Engineer: The target is a hydrophobin from Dendrothele bispora: MFNRLSTLVATIALAMAVAKAQCATGSVAECCDTTIDVTTPADPFVEIILRLLGIPASTATGSVGIDCQPGSDCGDPLCCTTAATVNIPILGGLTPVAAGCVPA
The starting binder is a nanobody: QVQLQESGGGLVQAGGSLRLSCAASGITFIDYVMAWYRQTPGKQRERIAIIDDLGKTSYVDSVKGRFTISRDDAKNTMYLQMNSLIPEDTAVYYCNLWNVYSPEGGVFWGRGTQVTVSS

Structure prediction before any mutation:
């Protein structure tokens, strides 16, 4: 029974585990124009984005994406734990961003 | 009315130093993120240094260890200390301010100051 779910990874078009860029539970697929790694200590711009998302920089991992859209049809698809639109004046206002991103 | 005034640019020999200043009037610096950008003809502006409202800083790799950004909130002035200058640092330098917490706070740019590093 569980082997069929695992082997259904090979069902290319529609099965959960075989979808291209299938993300783990709790993550969503994103395509972002810019990706910035969360370093220790974090870059101040990255930390500001994390603050706007309500994520403490001390708990943040992976990367932050900027100008993101849902999906995996791009050159570097990501799986991100948070995605939202936040206001970032230096970027022209409402900006779709993502956090907790890892390569899909 | 917010105004930003850069100063301290000019001509310097390679290996030399300059200190850029950005003085602001019409606002106070609290809650503002401040940055220095530079631009060469035909290229987009590049953010080279940033200092946030909490005093945390970051630099692009090409200037790390040579440039230092700082802020003096009592004087409404931001600085960029530029040491060990190389000809590739030749550009127009712009100061930039934006408010972290206010969508109405706006984004402000200075007019720019030319830095020229001769070999």
């Amino acid at each position: 029974m569980f082997n069929r779910l695992s082997t259904l990874v090979a069902t290319i078009a529609l099965a959960m585990a075989v979808a291209k860029a299938q993300c783990a539970t709790g993550s969503v697929a994103e395509c972002c124009d810019t990706t910035i790694d969360v370093t220790t200590p974090a870059d101040p711009f990255v930390e500001i984005i994390l603050r706007l998302l309500g994520i403490p920089a001390s708990t943040a991992t992976g990367s932050v994406g900027i100008d993101c859209q849902p999906g995996s049809d791009c050159g570097d698809p990501l799986c991100c734990t948070t995605a939202a639109t936040v206001n970032i004046p230096i970027l022209g206002g409402l900006t779709p961003v993502a956090a907790g991103c890892v390569p899909a | 009315q917010v105004q930003l005034q850069e100063s301290g640019g000019g001509l310097v020999q390679a290996g030399g130093s300059l200190r850029l200043s950005c003085a602001a009037s019409g606002i106070t610096f609290i809650d503002y993120v401040m940055a220095w950008y530079r631009q060469t003809p035909g290229k987009q502006r590049e953010r080279i240094a940033i200092i946030d409202d909490l005093g945390k800083t970051s630099y692009v790799d090409s200037v790390k260890g040579r440039f230092t950004i700082s802020r003096d909130d009592a004087k409404n002035t931001m600085y960029l200390q530029m040491n060990s200058l190389i000809p590739e640092d030749t550009a127009v330098y712009y100061c930039n301010l934006w408010n972290v917490y206010s969508p109405e706070g706006g984004v402000f740019w200075g007019r720019g100051t030319q830095v020229t590093v001769s070999s």
How does it sit?

Analyst: All structures and binding outcomes here are computed predictions, not measurements. Numbering runs sequentially along each chain. The binder's Trp98 lies against target Phe45, Ile48, Ile88, Pro89 and Ile90, a nonpolar patch also touched by binder Val33, Val100 and Val107. Binder Arg47, Asp53 and Lys56 form salt bridges with target Asp43, Arg51 and Glu47, respectively.

Engineer: What happens with Leu54 to Gly in CDR2 and Val107 to Gly in CDR3?

Analyst: The variant ranks worse than the start, with no reliable pose. Leu54 only grazes target Arg51, while Val107 covers target Pro89 and Ile90. Glycine would remove that nonpolar cover and may loosen both loops.

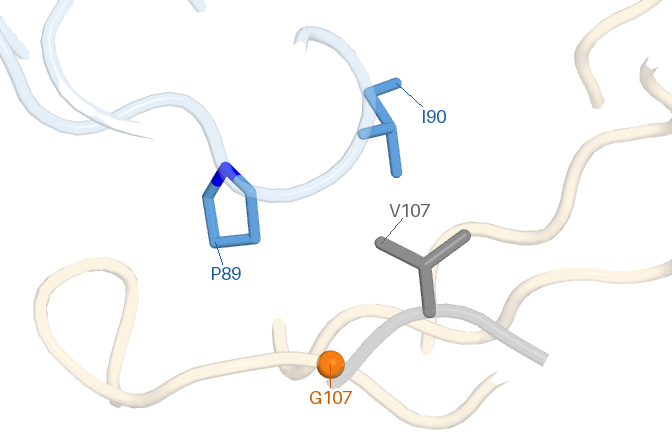
Val107 to Gly beside target Pro89 and Ile90, with the old side chain gray, the new orange and target residues blue. Here and below, any dashes link polar atoms that lie close in one sampled model; the text counts only contacts that most of the models share.

Engineer: And Val33 to Pro in CDR1 with Asp52 to Glu in CDR2?

Analyst: It comes out behind and cannot be placed confidently. Proline may disturb Val33's packing against target Ile48, while glutamate lengthens an acid already near the target's negative Glu47.

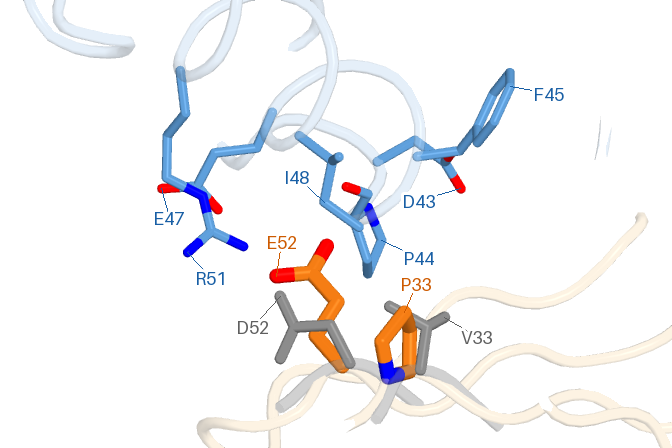
Asp52 to Glu and Val33 to Pro, overlaid on the earlier pose near target Pro44, Glu47 and Ile48.

Engineer: Asp53 to Asn in CDR2 with Trp98 to Glu in CDR3?

Analyst: This ranks worse, and its pose is uncertain. Asparagine lacks the charge that pairs with target Arg51, and glutamate would put charge into the nonpolar patch. Either could hurt.

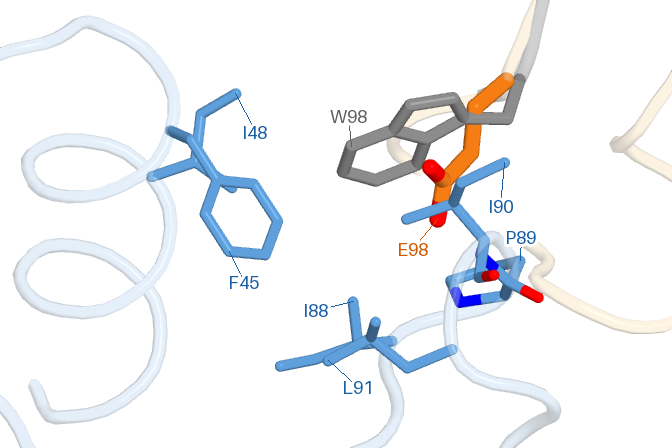
Trp98 to Glu, overlaid on the earlier pose near target Phe45, Ile48 and Ile90.

Engineer: What about Leu54 to Ile with Tyr101 to His in CDR3?

Analyst: The prediction puts it behind, without a dependable pose. Tyr101 hydrogen-bonds to target Arg51, which the shorter histidine may not reach, though isoleucine's different branching could also matter.

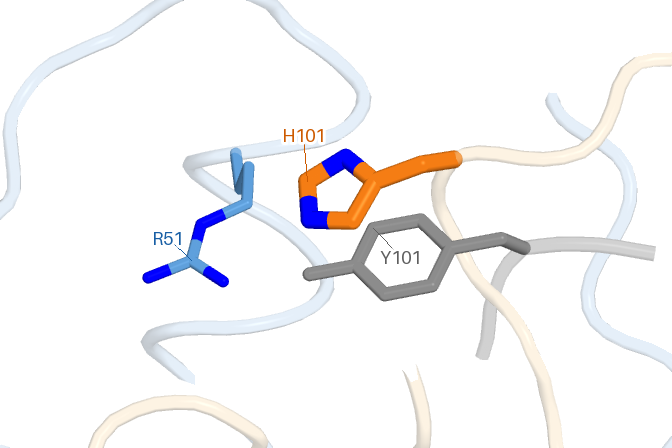
Tyr101 to His beside target Arg51.

Engineer: Pro103 to Val in CDR3?

Analyst: It ranks better and becomes the running best. Both residues only brush target Asn87, so contacts don't explain the gain. Releasing proline's backbone constraint may help the loop.

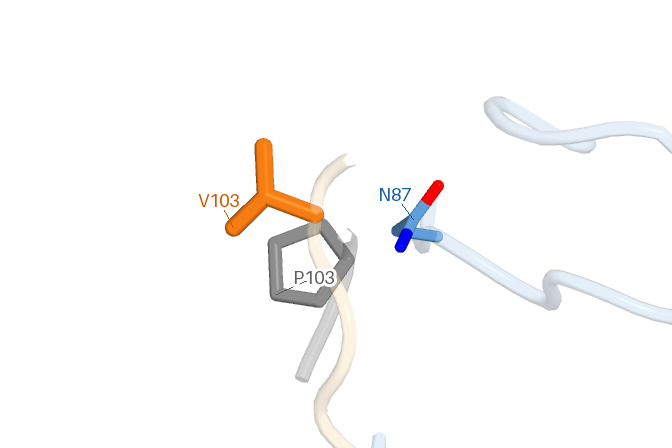
Pro103 to Val beside target Asn87.

Engineer: Leu54 to Glu with Ser102 to Gln in CDR3?

Analyst: That comes out behind the running best. Position 54 still grazes target Arg51, and position 102 keeps its backbone hydrogen bond to target Asn87, leaving the loss unexplained. The added acid makes no salt bridge.

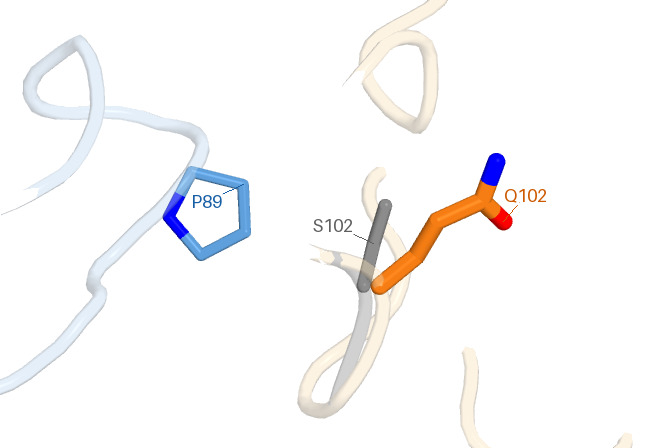
Ser102 to Gln beside target Pro89.

Engineer: Val100 to Trp and Tyr101 to Asp, both in CDR3?

Analyst: The variant ranks far worse and has no convincing placement. Tryptophan may be too bulky where valine meets target Ile48, and aspartate may lose tyrosine's hydrogen bond to target Arg51.

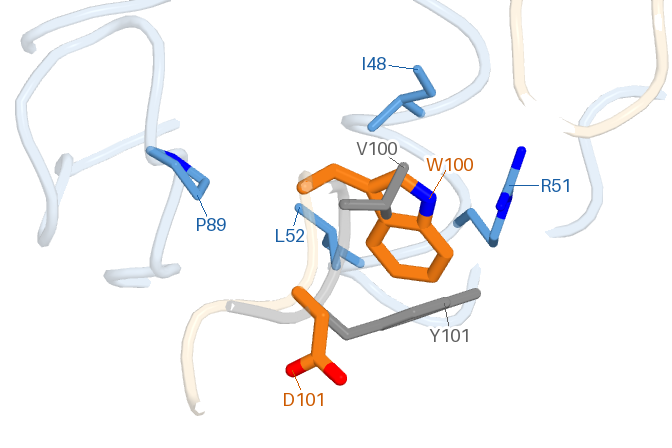
Val100 to Trp and Tyr101 to Asp, overlaid on the earlier pose near target Ile48 and Arg51.

Engineer: Ser58 to Phe in CDR2 with Asn96 to Phe in CDR3?

Analyst: It ranks worse. Phe96 gains packing against target Pro89 and Ile90, while Phe58 keeps target Pro44 but loses serine's hydrogen bond to target Asp43. Binder Arg47 trades its salt bridge for a hydrogen bond to the target's Ile90 backbone, Trp98 exchanges target Phe45 for Leu52, and Val100 leaves target Ile48. The added bulk seems to displace useful contacts.

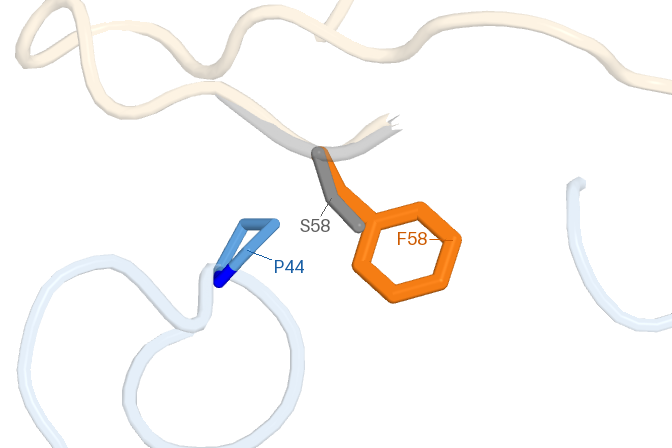
Ser58 to Phe beside target Pro44, with the old binder overlaid on the new pose.

Engineer: Ile50 to Tyr in CDR2 with Val103 to Gln?

Analyst: This falls far behind, its pose unresolved. Ile50 rests against target Pro44, where a large aromatic ring may not fit. Val103 makes little contact, but its substitution could contribute.

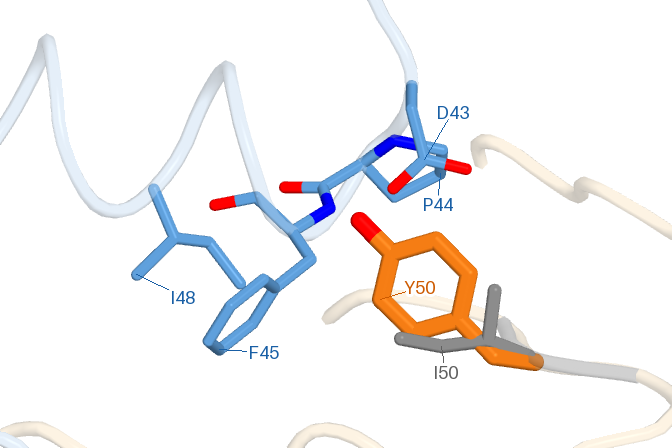
Ile50 to Tyr, overlaid on the earlier pose near target Pro44 and Phe45.

Engineer: Ser58 to Arg with Asn99 to Thr in CDR3?

Analyst: It ranks far worse, with no trustworthy pose. Arginine could in principle pair with target Asp43, but may crowd target Pro44. Asn99 only skims target Pro89, and its role isn't isolated.

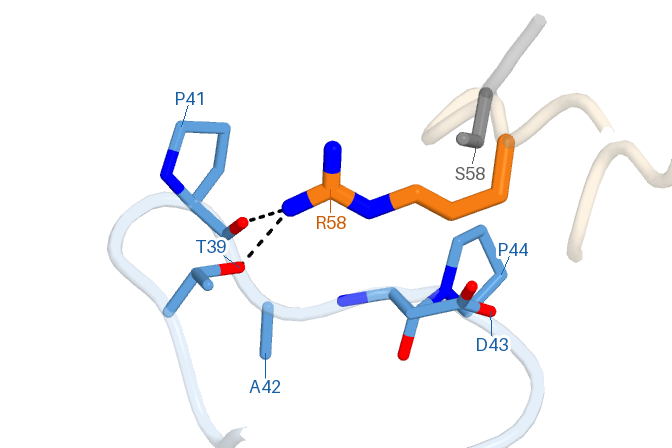
Ser58 to Arg beside target Asp43 and Pro44.

Engineer: Asp52 to Ser alone?

Analyst: The prediction puts it far behind and settles on no pose. Binder Asp52 lies against target Pro44, close to target Glu47. Removing the like charge evidently isn't enough; serine may alter local packing or hydrogen bonding.

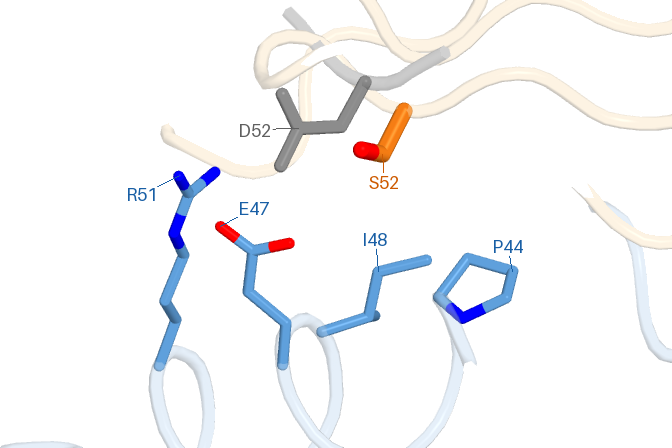
Asp52 to Ser beside target Pro44 and Glu47.

Engineer: Val33 to Ala with Asp53 to Thr?

Analyst: That ranks far worse, and its placement is unclear. Alanine offers target Ile48 less nonpolar surface, and neutral threonine cannot keep the salt bridge to target Arg51.

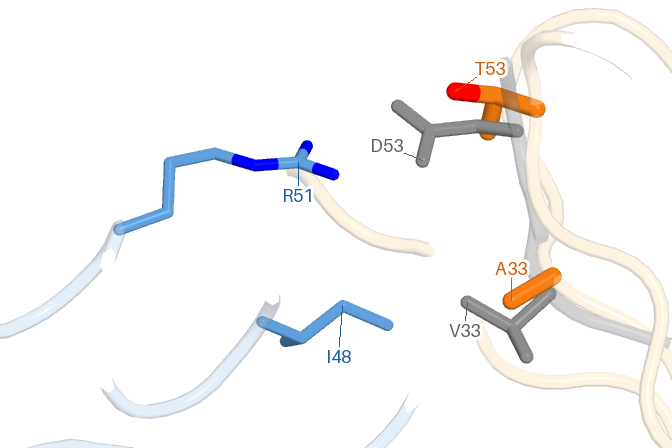
Asp53 to Thr and Val33 to Ala, overlaid on the earlier pose near target Ile48 and Arg51.

Engineer: Val33 to Lys with Leu54 to Asp?

Analyst: It comes out far behind, lacking a reliable pose. Lysine would bring charge against the target's nonpolar Ile48, and an acid near target Arg51 apparently offers no rescue.

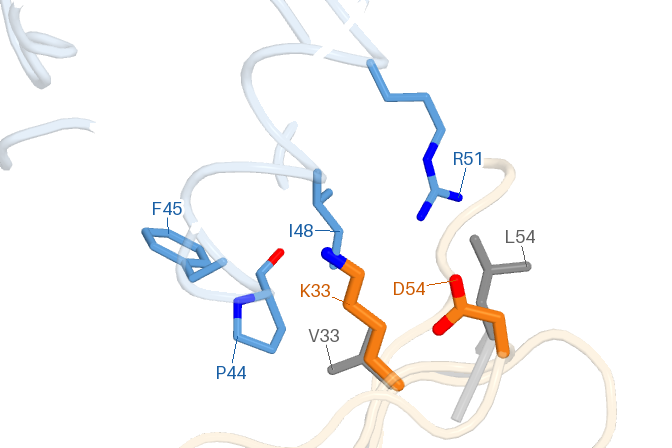
Val33 to Lys and Leu54 to Asp, overlaid on the earlier pose near target Ile48 and Arg51.

Engineer: Thr57 to Ile and Ser58 to Gly, both in CDR2?

Analyst: This ranks far better and becomes the running best. Position 57 still only brushes target Pro44, while glycine gives up serine's packing there and its hydrogen bond to target Asp43. Binder Lys56 now meets target Pro44 and Val100 reaches target Leu52, though Val33 leaves target Ile48. Removing a side chain may let the binder settle differently, but neither substitution is isolated.

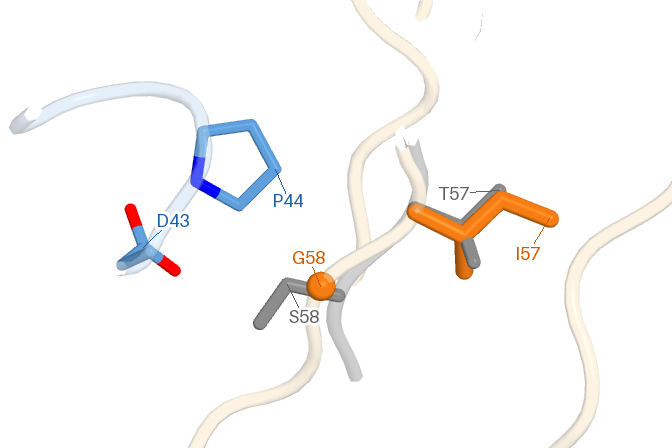
Ser58 to Gly and Thr57 to Ile beside target Asp43 and Pro44.

Engineer: Asn99 to Arg with Tyr101 to Asp?

Analyst: It comes out about level, so the running best stays. Position 99 still skims target Pro89. Aspartate loses tyrosine's contacts with target Arg51 and Leu52, while Val33 regains target Ile48. Tyrosine thus looks dispensable here, hinting that tryptophan was the larger problem in the earlier Asp101 variant.

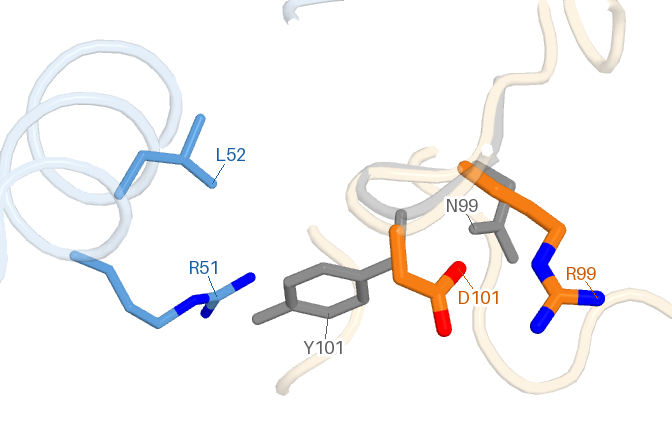
Tyr101 to Asp and Asn99 to Arg, with target Arg51 and Leu52.

Engineer: Ile50 to Pro?

Analyst: The variant ranks far worse and cannot be placed reliably. Proline may both lose isoleucine's fit against target Pro44 and distort the binder's backbone.

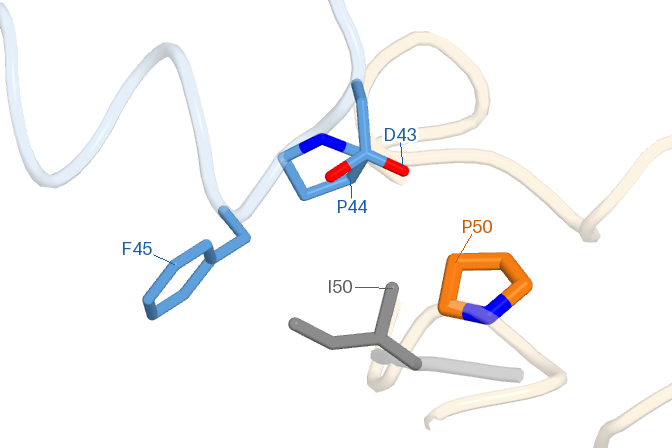
Ile50 to Pro, overlaid on the earlier pose near target Pro44 and Phe45.

Engineer: Met34 to Val in CDR1 with Asp52 to Gly?

Analyst: It comes out ahead and becomes the running best. Position 34 has no steady target contact either way, and Gly52 only grazes target Pro44. Binder Lys56 loses target Pro44 and Glu47, and Asp53 now sits near that same glutamate, so contacts don't explain the gain. Since serine fared badly at 52, glycine's flexibility, Val34 or the already altered CDR2 may be responsible.

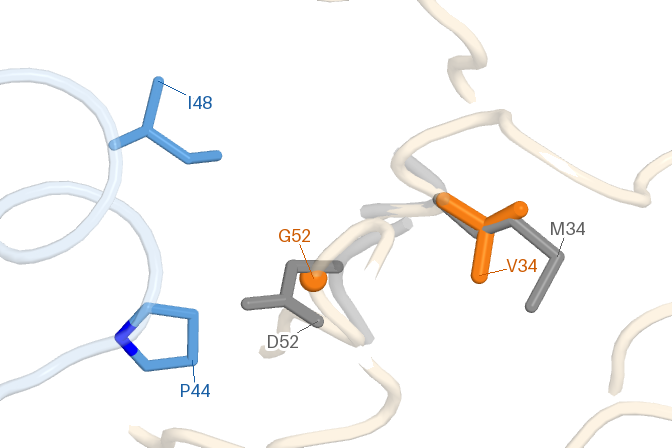
Asp52 to Gly and Met34 to Val, with target Pro44 and Ile48.

Engineer: Ile50 to Tyr with Lys56 to Ile, both in CDR2?

Analyst: That lands far behind, with an uncertain pose. Lys56 now hardly meets target Pro44, whereas Ile50 nestles against target Pro44 and Phase45. Crowding by tyrosine is again plausible.

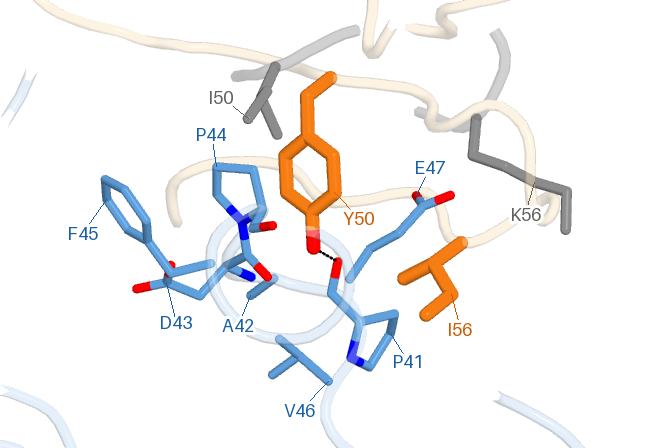
Ile50 to Tyr and Lys56 to Ile beside target Pro44, Phe45 and Glu47.

Engineer: Leu54 to Gly with Gly58 to Ala?

Analyst: It ranks far worse, and no clear pose emerges. Glycine would remove the packing Leu54 now makes against target Arg51, and even alanine's methyl might crowd target Asp43 and Pro44.

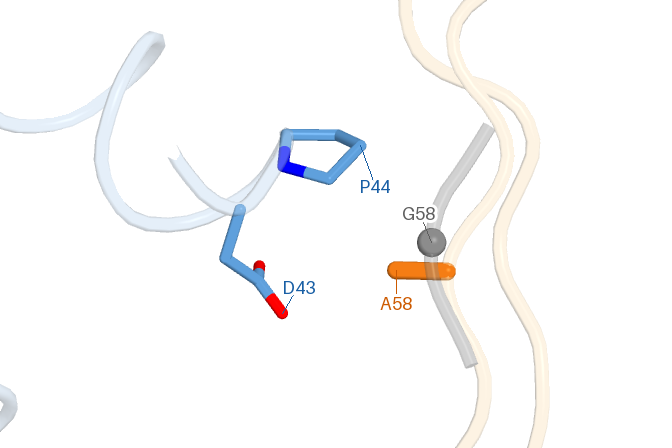
Gly58 to Ala beside target Asp43 and Pro44.

Engineer: Which design is best overall?

Analyst: The one carrying Met34 to Val, Asp52 to Gly, Thr57 to Ile, Ser58 to Gly and Pro103 to Val. It ranks far better than the start, with a confidently predicted interface: QVQLQESGGGLVQAGGSLRLSCAASGITFIDYVVAWYRQTPGKQRERIAIIGDLGKIGYVDSVKGRFTISRDDAKNTMYLQMNSLIPEDTAVYYCNLWNVYSVEGGVFWGRGTQVTVSS

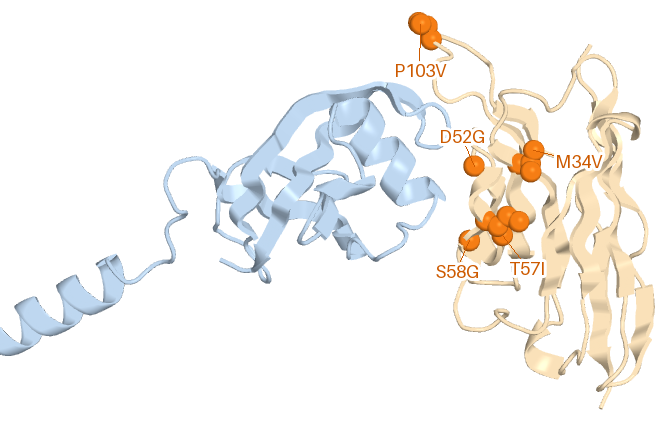
The final complex, with the target pale blue, the binder pale orange and side chains differing from the start as orange spheres.

Engineer: What does this target want from a binder?

Analyst: The predictions favor a nonpolar core: aromatic Trp98 across target Phe45, Ile48 and Ile88 through Ile90, supported by aliphatic Ile50, Val100 and Val107 and framework Trp109. Around it, binder Arg47 and Asp53 supply opposite charges to target Asp43 and Arg51. Binder Leu54 and the more replaceable Tyr101 also meet that arginine, and Ser102 makes a backbone hydrogen bond to target Asn87.

Near target Pro44, they favor glycine at binder positions 52 and 58, each introduced with a partner substitution, and in CDR3 they prefer valine to proline at 103. They disfavor proline at 50 and serine at 52. Paired substitutions also suggest avoiding bulk at 50, 58 and 100, charge against the nonpolar patch, and loss of the acid at 53.